# A helical minibinder against a Bacteroidota HPt domain

The binder covers a mostly helical surface on an HPt domain-containing protein from Bacteroidota. The surface includes two helices near the target's N-terminus, the short loop between them and part of a later helix, and it mixes hydrophobic side chains with charged ones. The 71-residue minibinder meets it with its own helices 4 and 5.

Target sequence: MEQPNLNYIKELSGGDAGFEKKLIGVVQTELPQEIAEYEGNMNDSAFAKAAENVHKIKHKLGIVGLEKGYELAIAYEDELKEGKSTLKEEFDSILTAVIHFIKDL

Starting binder: NNYIKLSEKEIDIIVKKGEKGMKEILKELGPEAAKSPQIQLLFELMSKMLRRGVAPAKVKEHYYRLEGFLQ

The two are predicted to dock like this:
């Protein structure tokens, strides 16, 4: 199954370790806050606001190598804008995997 | 949103001309754009990819993914 990884970050960085750390740092700083806001908006049933959170989160998923997770997040963002949340459980499990991944970096 | 968004035409100039294209776009955007950490990072990454010989179409694809990431 698809696993978070640094392959894309390494590709973008072209072997520059300082640049790699900078990109990793952006994910580590921003993603936990974006997830917390997403969770708060979902708890409030503020699905339009949650879709805005998913929009930012999906780009972090892509950067950490989750191509299928990125595609899922596109569909989830769209359905949240329509007031549906059928993909929530699958999306949340991806978030759990990513949070564990960035903690170990 | 204070995010600086480049048009497809501007991105095409950058991937075609490389650093010369980046200077042209920065001149059009003005001195505040040159200070933007987001623009600096994007241009540095695109420059690295072009120097490594990454195809212009692929660099453009990476730009759009990076643009979303850096918002």
């Amino acid at each position: 199954m698809e696993q978070p990884n640094l392959n894309y970050i390494k590709e973008l960085s072209g072997g520059d370790a300082g640049f790699e750390k900078k990109l990793i740092g952006v994910v580590q700083t921003e993603l936990p806050q974006e997830i917390a806001e997403y969770e708060g908006n979902m708890n409030d049933s503020a699905f339009a606001k949650a879709a805005e959170n998913v929009h930012k989160i999906k780009h972090k998923l892509g950067i950490v190598g989750l191509e299928k997770g990125y595609e899922l997040a596109i569909a989830y963002e769209d359905e949240l804008k329509e007031g549906k949340s059928t993909l929530k459980e699958e999306f949340d499990s991806i978030l759990t995997a990513v949070i564990h991944f960035i903690k170990d970096l | 949103n204070n995010y600086i968004k480049l048009s497809e035409k501007e991105i095409d100039i950058i991937v075609k001309k490389g650093e010369k294209g980046m200077k042209e776009i920065l001149k059009e955007l003005g001195p505040e754009a040159a200070k933007s950490p987001q623009i600096q990072l994007l241009f540095e990454l695109m420059s690295k990819m072009l120097r490594r010989g990454v195809a212009p179409a692929k660099v453009k694809e990476h730009y759009y993914r990076l643009e979303g990431f850096l918002q």

All structures here are models, and every gain, loss or tie in binding is computed rather than measured. Each step mutates the reference, meaning the best design so far, and is compared with it.

## The target's Phe19 and His59 patches

Step 1 combines E44T and F69E. Binder Glu44, in helix 4, rests against target Phe19, while binder Phe69, in helix 5, touches target Val26, Val27, His59, Lys60 and Ile63. Predicted affinity decreases sharply, and both mutations are dropped. The complex cannot be modelled reliably. A carboxylate on a largely hydrophobic patch is a plausible cause, but the two effects cannot be separated.

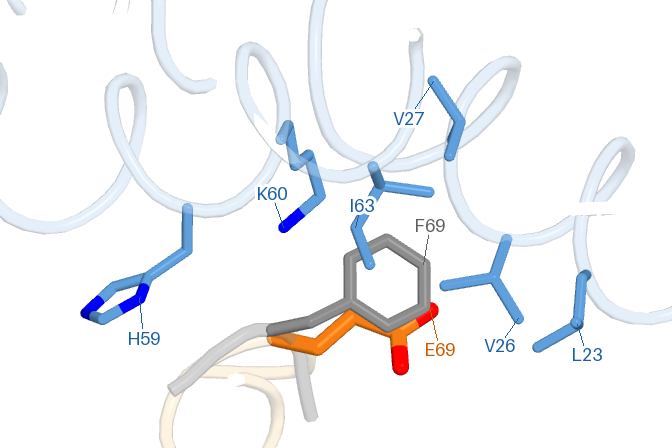
F69E beside target Val26, Val27, His59, Lys60 and Ile63, with the old side chain in gray, the new one in orange and target residues in blue. In every panel, a dashed line is a polar contact in that particular model; the text counts only contacts that most of the models share.

Step 2 makes Q40D and L45M in helix 4. Binder Gln40 has no consistent partner, and Leu45 lies against target Leu12 and Phe19. This design outperforms the reference in silico and replaces it. Asp40 also lacks a partner, and Met45 touches the same residues as the leucine did. Elsewhere, binder Met49 gains contact with target Leu12 and binder Leu66 loses it. Flexible methionine may fit this hydrophobic spot better, though this step cannot divide the credit.

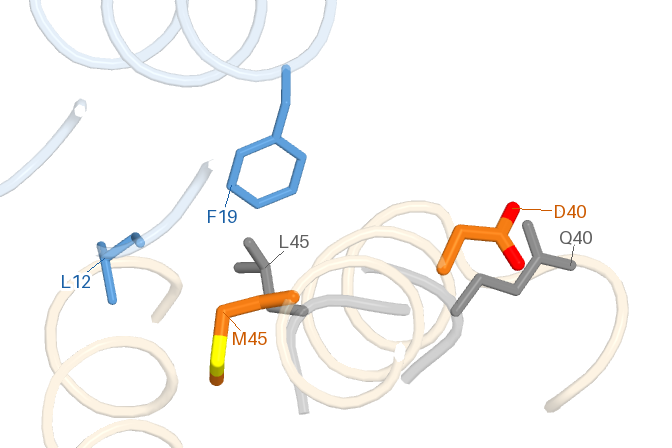
L45M and Q40D, shown with target Leu12 and Phe19.

Step 3 is K48L. Binder Lys48, in helix 4, touches target Ser13, Asp16 and Phe19 and forms a salt bridge with Asp16. The mutant is predicted to bind far better and becomes the reference. Leu48 keeps the same neighbours without the salt bridge. Binder Arg52 adds hydrogen bonds to the target backbone at Leu12 and Ser13, and binder Asp40 now pairs with target Lys22. Covering the edge of Phe19 with a nonpolar group is probably worth more than an ion pair that requires a charge to shed water.

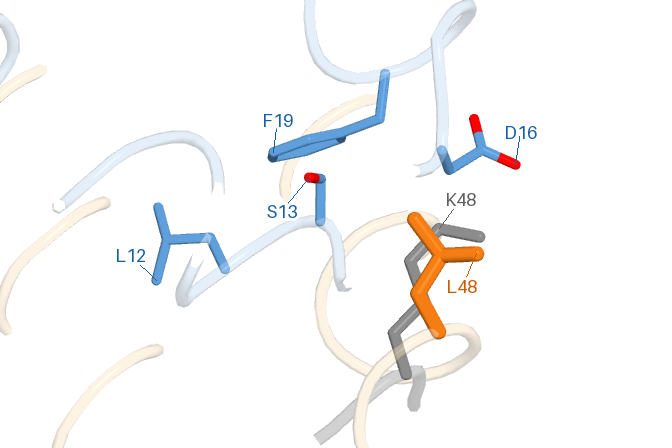
K48L among target Leu12, Ser13, Asp16 and Phe19.

Step 4 applies M45Q and M49Q to this new reference. Binder Met45 contacts target Leu12 and Phe19, and Met49, a turn further along, only grazes target Glu11 and Leu12. Predicted affinity decreases steeply, so both methionines stay. Gln49 hydrogen-bonds to the backbone of Glu11 and Leu12, but Gln45 loses Leu12. The salt bridge from binder Asp40 and the newly gained Arg52 bonds also disappear. Polar amides seem a poor exchange for hydrophobic cover here, although neither mutation is isolated.

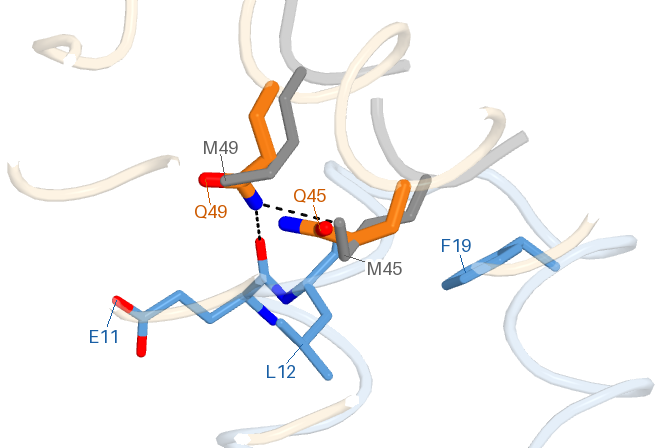
M45Q and M49Q near target Glu11, Leu12 and Phe19.

## The target's Tyr8 flank and Lys22 edge

Step 5 tries R65L in helix 5, where binder Arg65 lies against target Tyr8. The mutant underperforms in silico and is set aside. Leu65 still touches Tyr8, so the contacts do not explain the loss. Arginine's length and charge may simply suit this site better.

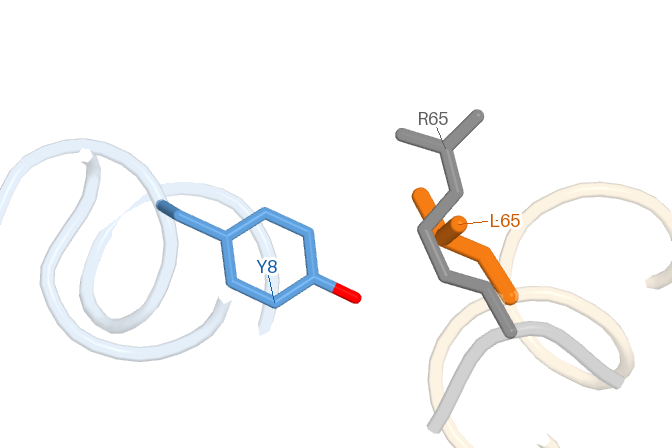
R65L next to target Tyr8.

Step 6 is E44P. In the reference, binder Glu44 touches target Phe19 and forms a salt bridge with target Lys22, while sitting near the like charge of target Asp16. Binding is predicted to be much worse, and the glutamate stays. Pro44 scarcely reaches Phe19 and cannot pair with Lys22, and binder Leu41 loses Phe19 as well. Proline lacks the backbone NH that a helix needs, so it probably disturbs helix 4 too.

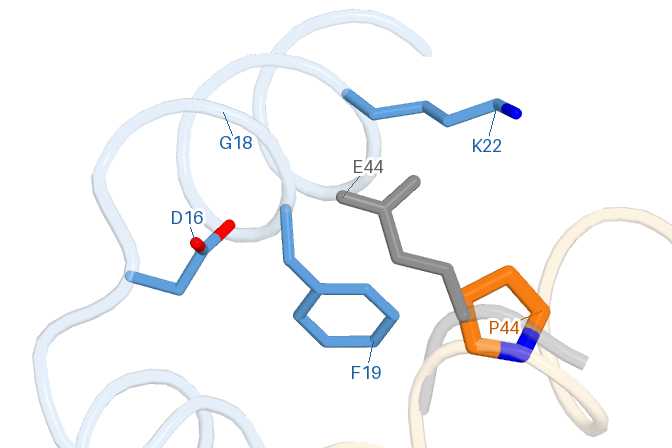
E44P facing target Asp16, Gly18, Phe19 and Lys22.

Step 7 introduces F69T. By now binder Phe69 sits in a pocket formed by target Tyr8, His59, Gly62, Ile63 and Tyr70. Predicted affinity decreases, leaving the reference unchanged. Thr69 forms hydrogen bonds with target His59 and Lys60 and touches Ile63, but no longer reaches Tyr8, Gly62 or Tyr70. The new polar contacts apparently do not make up for a partly empty pocket.

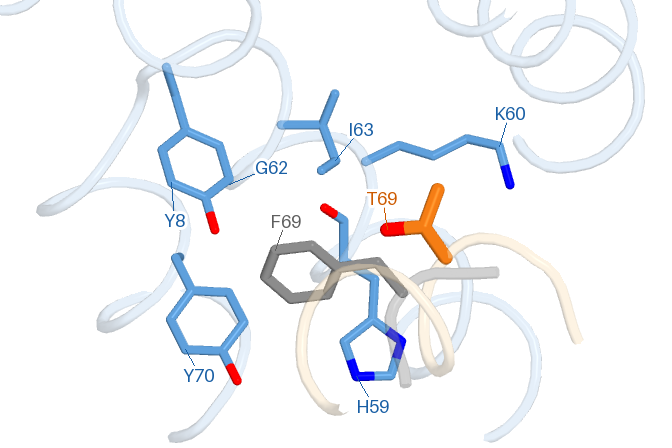
F69T with target Tyr8, His59, Lys60, Gly62, Ile63 and Tyr70.

Step 8 pairs E44Y with F69I, replacing the binder glutamate that contacts target Phe19 and Lys22 and the ring that occupies the Tyr8 pocket. The pair is predicted to bind worse and is not kept. Tyr44 gives up the salt bridge but hydrogen-bonds to target Asp16 and spreads over Gly18, Phe19 and Lys22. Ile69 touches only target His59 and Ile63. The reduced pocket contact is a likely cost, but this step alone cannot assign it.

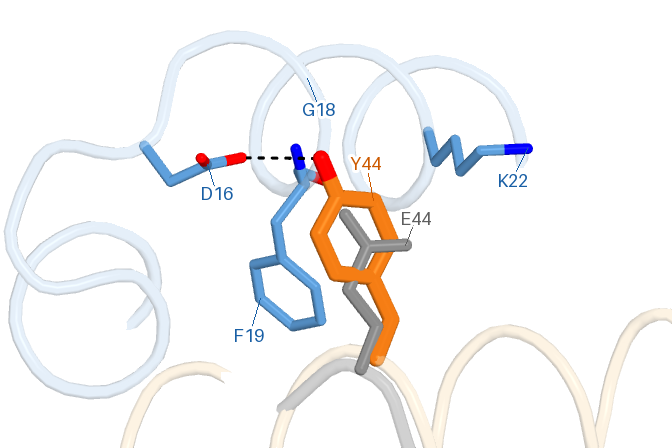
E44Y with target Asp16, Gly18, Phe19 and Lys22.

## Binder positions 45 and 69

Step 9 makes M45K, at the binder residue lying against target Leu12 and Phe19. The design underperforms severely in silico and is discarded. No dependable binding arrangement emerges. Lysine is about as long and flexible as methionine, so its charge, placed against two hydrophobic side chains, is the likely problem.

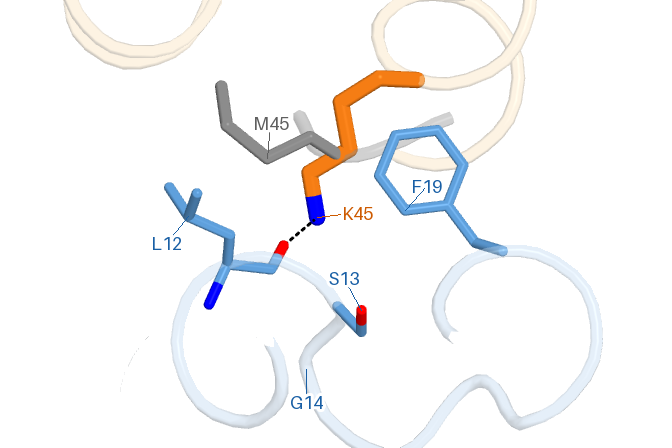
M45K near target Leu12, Ser13, Gly14 and Phe19.

Step 10 tests F69I by itself, again removing the binder ring from the pocket between target Tyr8, His59 and Tyr70. Predicted affinity decreases greatly, and Phe69 stays. Ile69 keeps only His59 and Ile63. Being hydrophobic is evidently not enough, perhaps because a side chain that branches close to the backbone cannot reach across the pocket. The milder loss in step 8 suggests that Tyr44 partly compensates there, although E44Y is not tested alone.

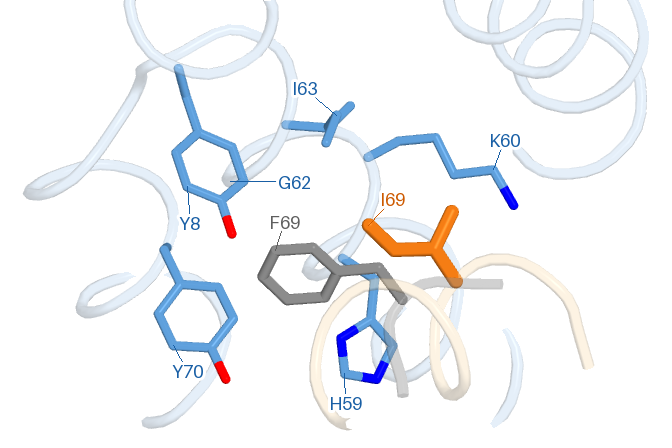
F69I with target Tyr8, His59, Gly62, Ile63 and Tyr70.

Step 11, M45L, returns the starting residue to the position where binder Met45 touches target Leu12 and Phe19. The result is predicted to bind far worse, so methionine is retained. Leu45 has the same partners, but binder Asp40 loses target Lys22, binder Leu48 loses target Ser13, and binder Gly68 loses its backbone hydrogen bond to target His59. The branched side chain may shift how the whole binder sits. This single mutation supports Met45 as a contributor to the gain in step 2.

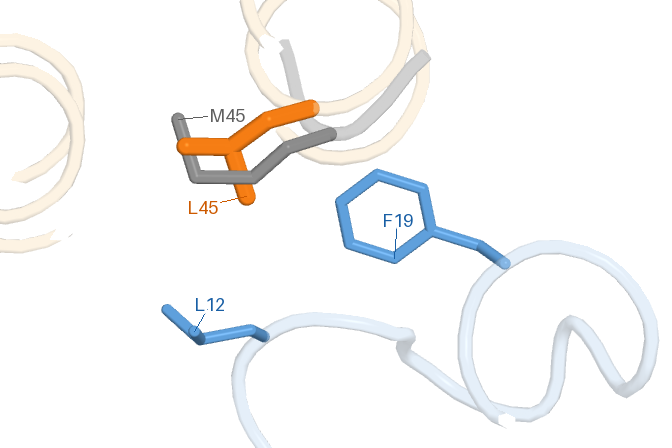
M45L against target Leu12 and Phe19.

Step 12 is F69L, at the binder ring that spans target Tyr8, His59, Gly62, Ile63 and Tyr70. Predicted affinity is essentially unchanged, and the reference stands. Leu69 keeps all of these partners except Tyr70, while the hydrogen bond from binder Gly68 to His59 is lost. Leucine branches further out than isoleucine and still reaches Tyr8 and Gly62, which suggests that reach and shape matter more than aromaticity.

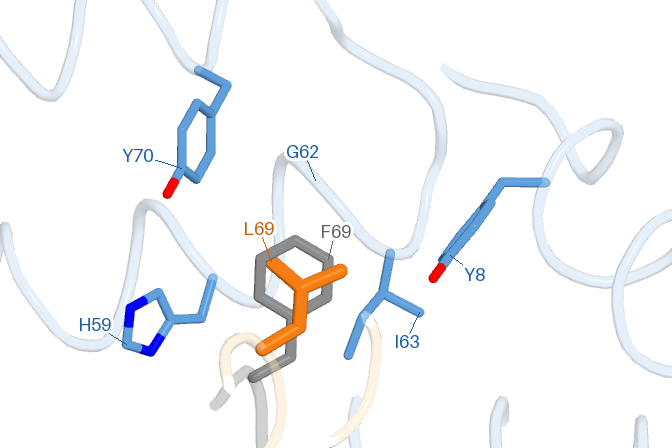
F69L among target Tyr8, His59, Gly62, Ile63 and Tyr70.

## The rim around the target's loop and pocket

Step 13 combines R52K and H62I. Binder Arg52, in helix 4, hydrogen-bonds to the target backbone at Glu11, Leu12 and Ser13 and touches Gly14. Binder His62, in helix 5, hydrogen-bonds to target Glu11 and touches Leu12. A large decrease in affinity is predicted, and neither mutation is kept. The placement of the binder becomes uncertain. Lysine cannot reproduce arginine's broad spread of hydrogen-bond donors, and isoleucine's side chain has none, so either change could be responsible.

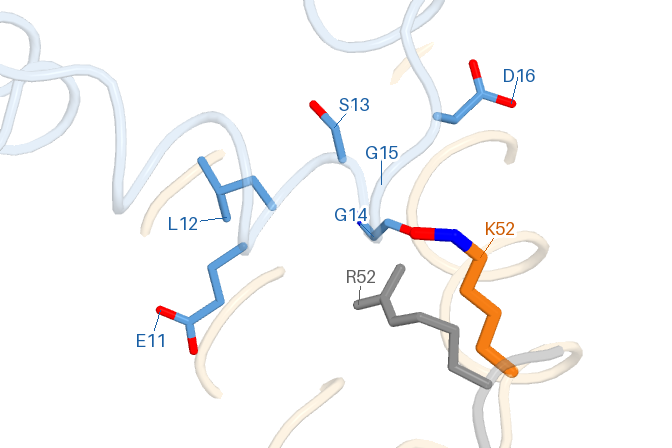
R52K beside the target stretch from Glu11 to Asp16.

Step 14 brings E44R and L70I. Binder Glu44 touches target Phe19 between Asp16 and Lys22, and binder Leu70, in helix 5, just brushes target Leu23. The design underperforms in silico and is dropped. Arg44 keeps Phe19 and forms a salt bridge with Asp16 instead of Lys22, while Ile70 makes only glancing contact with target Leu23 and Ile63. Reversing the charge may merely move the repulsion to Lys22, and isoleucine's lower helix preference could also contribute.

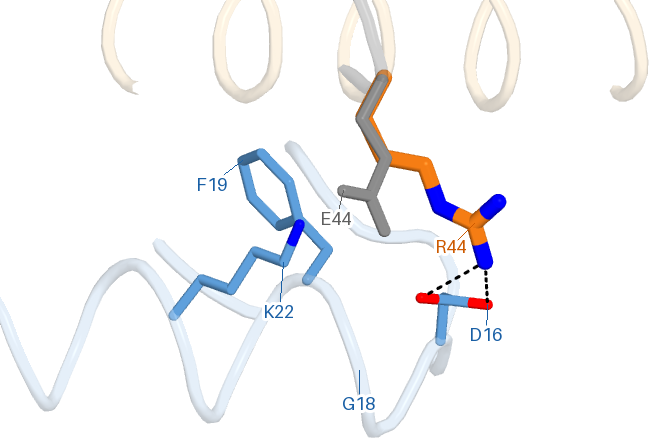
E44R with target Asp16, Gly18, Phe19 and Lys22.

Step 15 makes F69N, at the binder residue filling the pocket beside target Tyr8 and Tyr70. It is predicted to bind much worse and is not carried forward. Asn69 touches target His59 and Ile63 and hydrogen-bonds with Lys60, but loses Tyr8, Gly62 and Tyr70. As with threonine, hydrogen bonds seem unable to replace hydrophobic bulk.

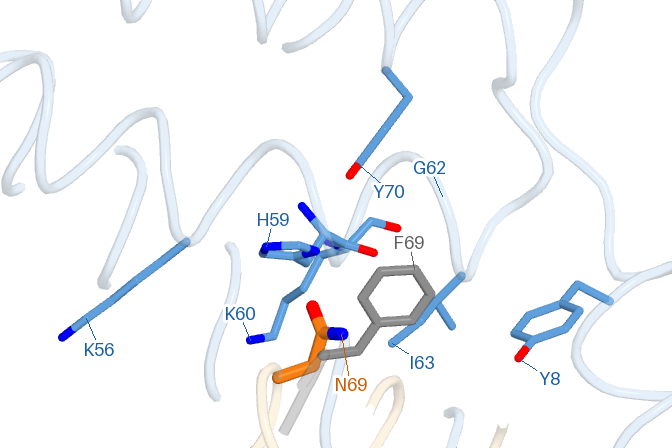
F69N with target Tyr8, His59, Lys60, Gly62, Ile63 and Tyr70.

Step 16 joins I11V and M49L. Binder Ile11, in helix 1, has no lasting contact with the target, and Met49 lightly touches target Glu11 and Leu12. Predicted affinity decreases sharply, so the reference is kept. The binder adopts a different pose, in which neither new residue holds a target contact. The small loss of contact does not explain so large an effect, and altered packing within the binder is one possibility.

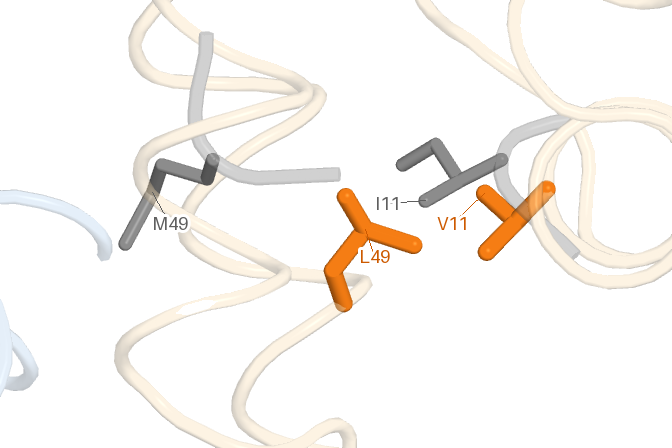
M49L and I11V, with the old binder laid onto the new pose and no target residue close enough to be drawn.

Step 17 is H62V, at the binder histidine that hydrogen-bonds to target Glu11 and touches Leu12. The mutant heavily underperforms in silico and is discarded. No trustworthy model of the complex results. Valine is shorter, has no side-chain hydrogen bonding and is less suited to a helix, any of which may matter. The result also suggests that losing His62 could be enough to account for step 13.

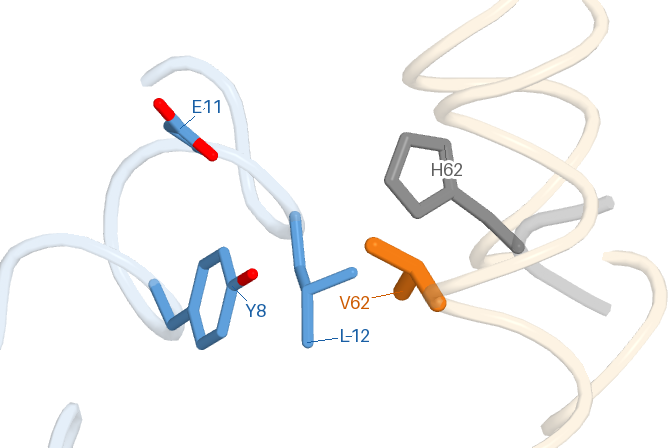
H62V near target Tyr8, Glu11 and Leu12.

Step 18 makes G68A and F69Y in helix 5. Binder Gly68 hydrogen-bonds through its backbone to target His59, and Phe69 fills the adjoining pocket. Predicted affinity stays about level, and the reference is retained. Ala68 preserves the backbone bond, and Tyr69 touches target Tyr8, His59, Gly62, Ile63 and Tyr70 just as phenylalanine does. There appears to be room for the added methyl and hydroxyl, with no net benefit.

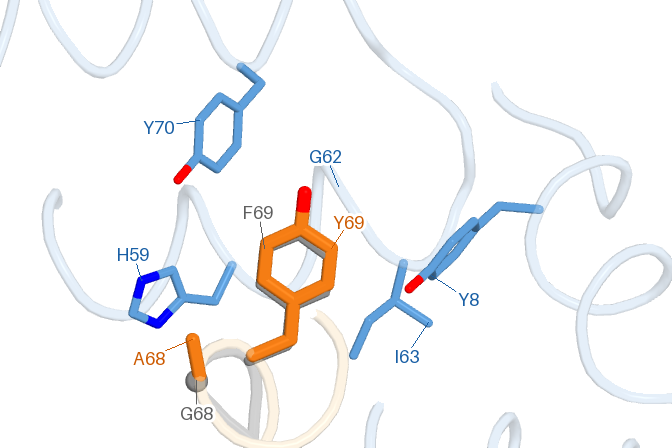
F69Y and G68A with target Tyr8, His59, Gly62, Ile63 and Tyr70.

## The whole interface

The best design overall is the one from step 3, carrying Q40D, L45M and K48L. It is predicted to bind far better than the starting binder, and its interface is modelled with confidence.

Final binder: NNYIKLSEKEIDIIVKKGEKGMKEILKELGPEAAKSPQIDLLFEMMSLMLRRGVAPAKVKEHYYRLEGFLQ

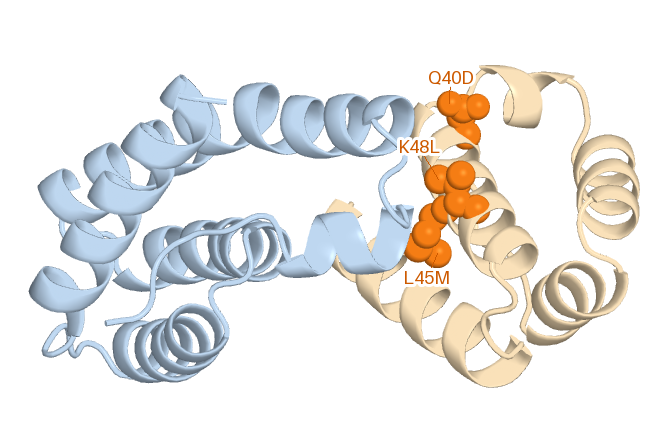
The whole final complex, with the target in pale blue, the binder in pale orange and the side chains that differ from the start as orange spheres.

The predictions favor hydrophobic cover over target Leu12 and Phe19, supplied by binder Leu41, Met45, Leu48 and Leu66. Position 45 prefers methionine to both leucine and lysine. Position 48 prefers leucine to lysine, even at the cost of a salt bridge.

The pocket formed by target Tyr8, His59, Gly62, Ile63 and Tyr70 favors a large, mostly nonpolar residue at binder position 69. Phenylalanine and leucine perform alike, as does tyrosine when paired with Ala68. Isoleucine, threonine and asparagine fail to reach across it and are predicted to bind worse.

Around these patches, the models favor keeping binder His62 against target Glu11 and binder Arg65 against target Tyr8. Binder Arg52 bonds to the target backbone from Glu11 to Ser13, and binder Asp40 and Glu44 pair with target Lys22, although the separate value of those bonds is not established. The predictions argue against charged or polar groups at binder position 45, short or β-branched side chains at 69, small aliphatic replacements for His62, and proline at 44 in helix 4.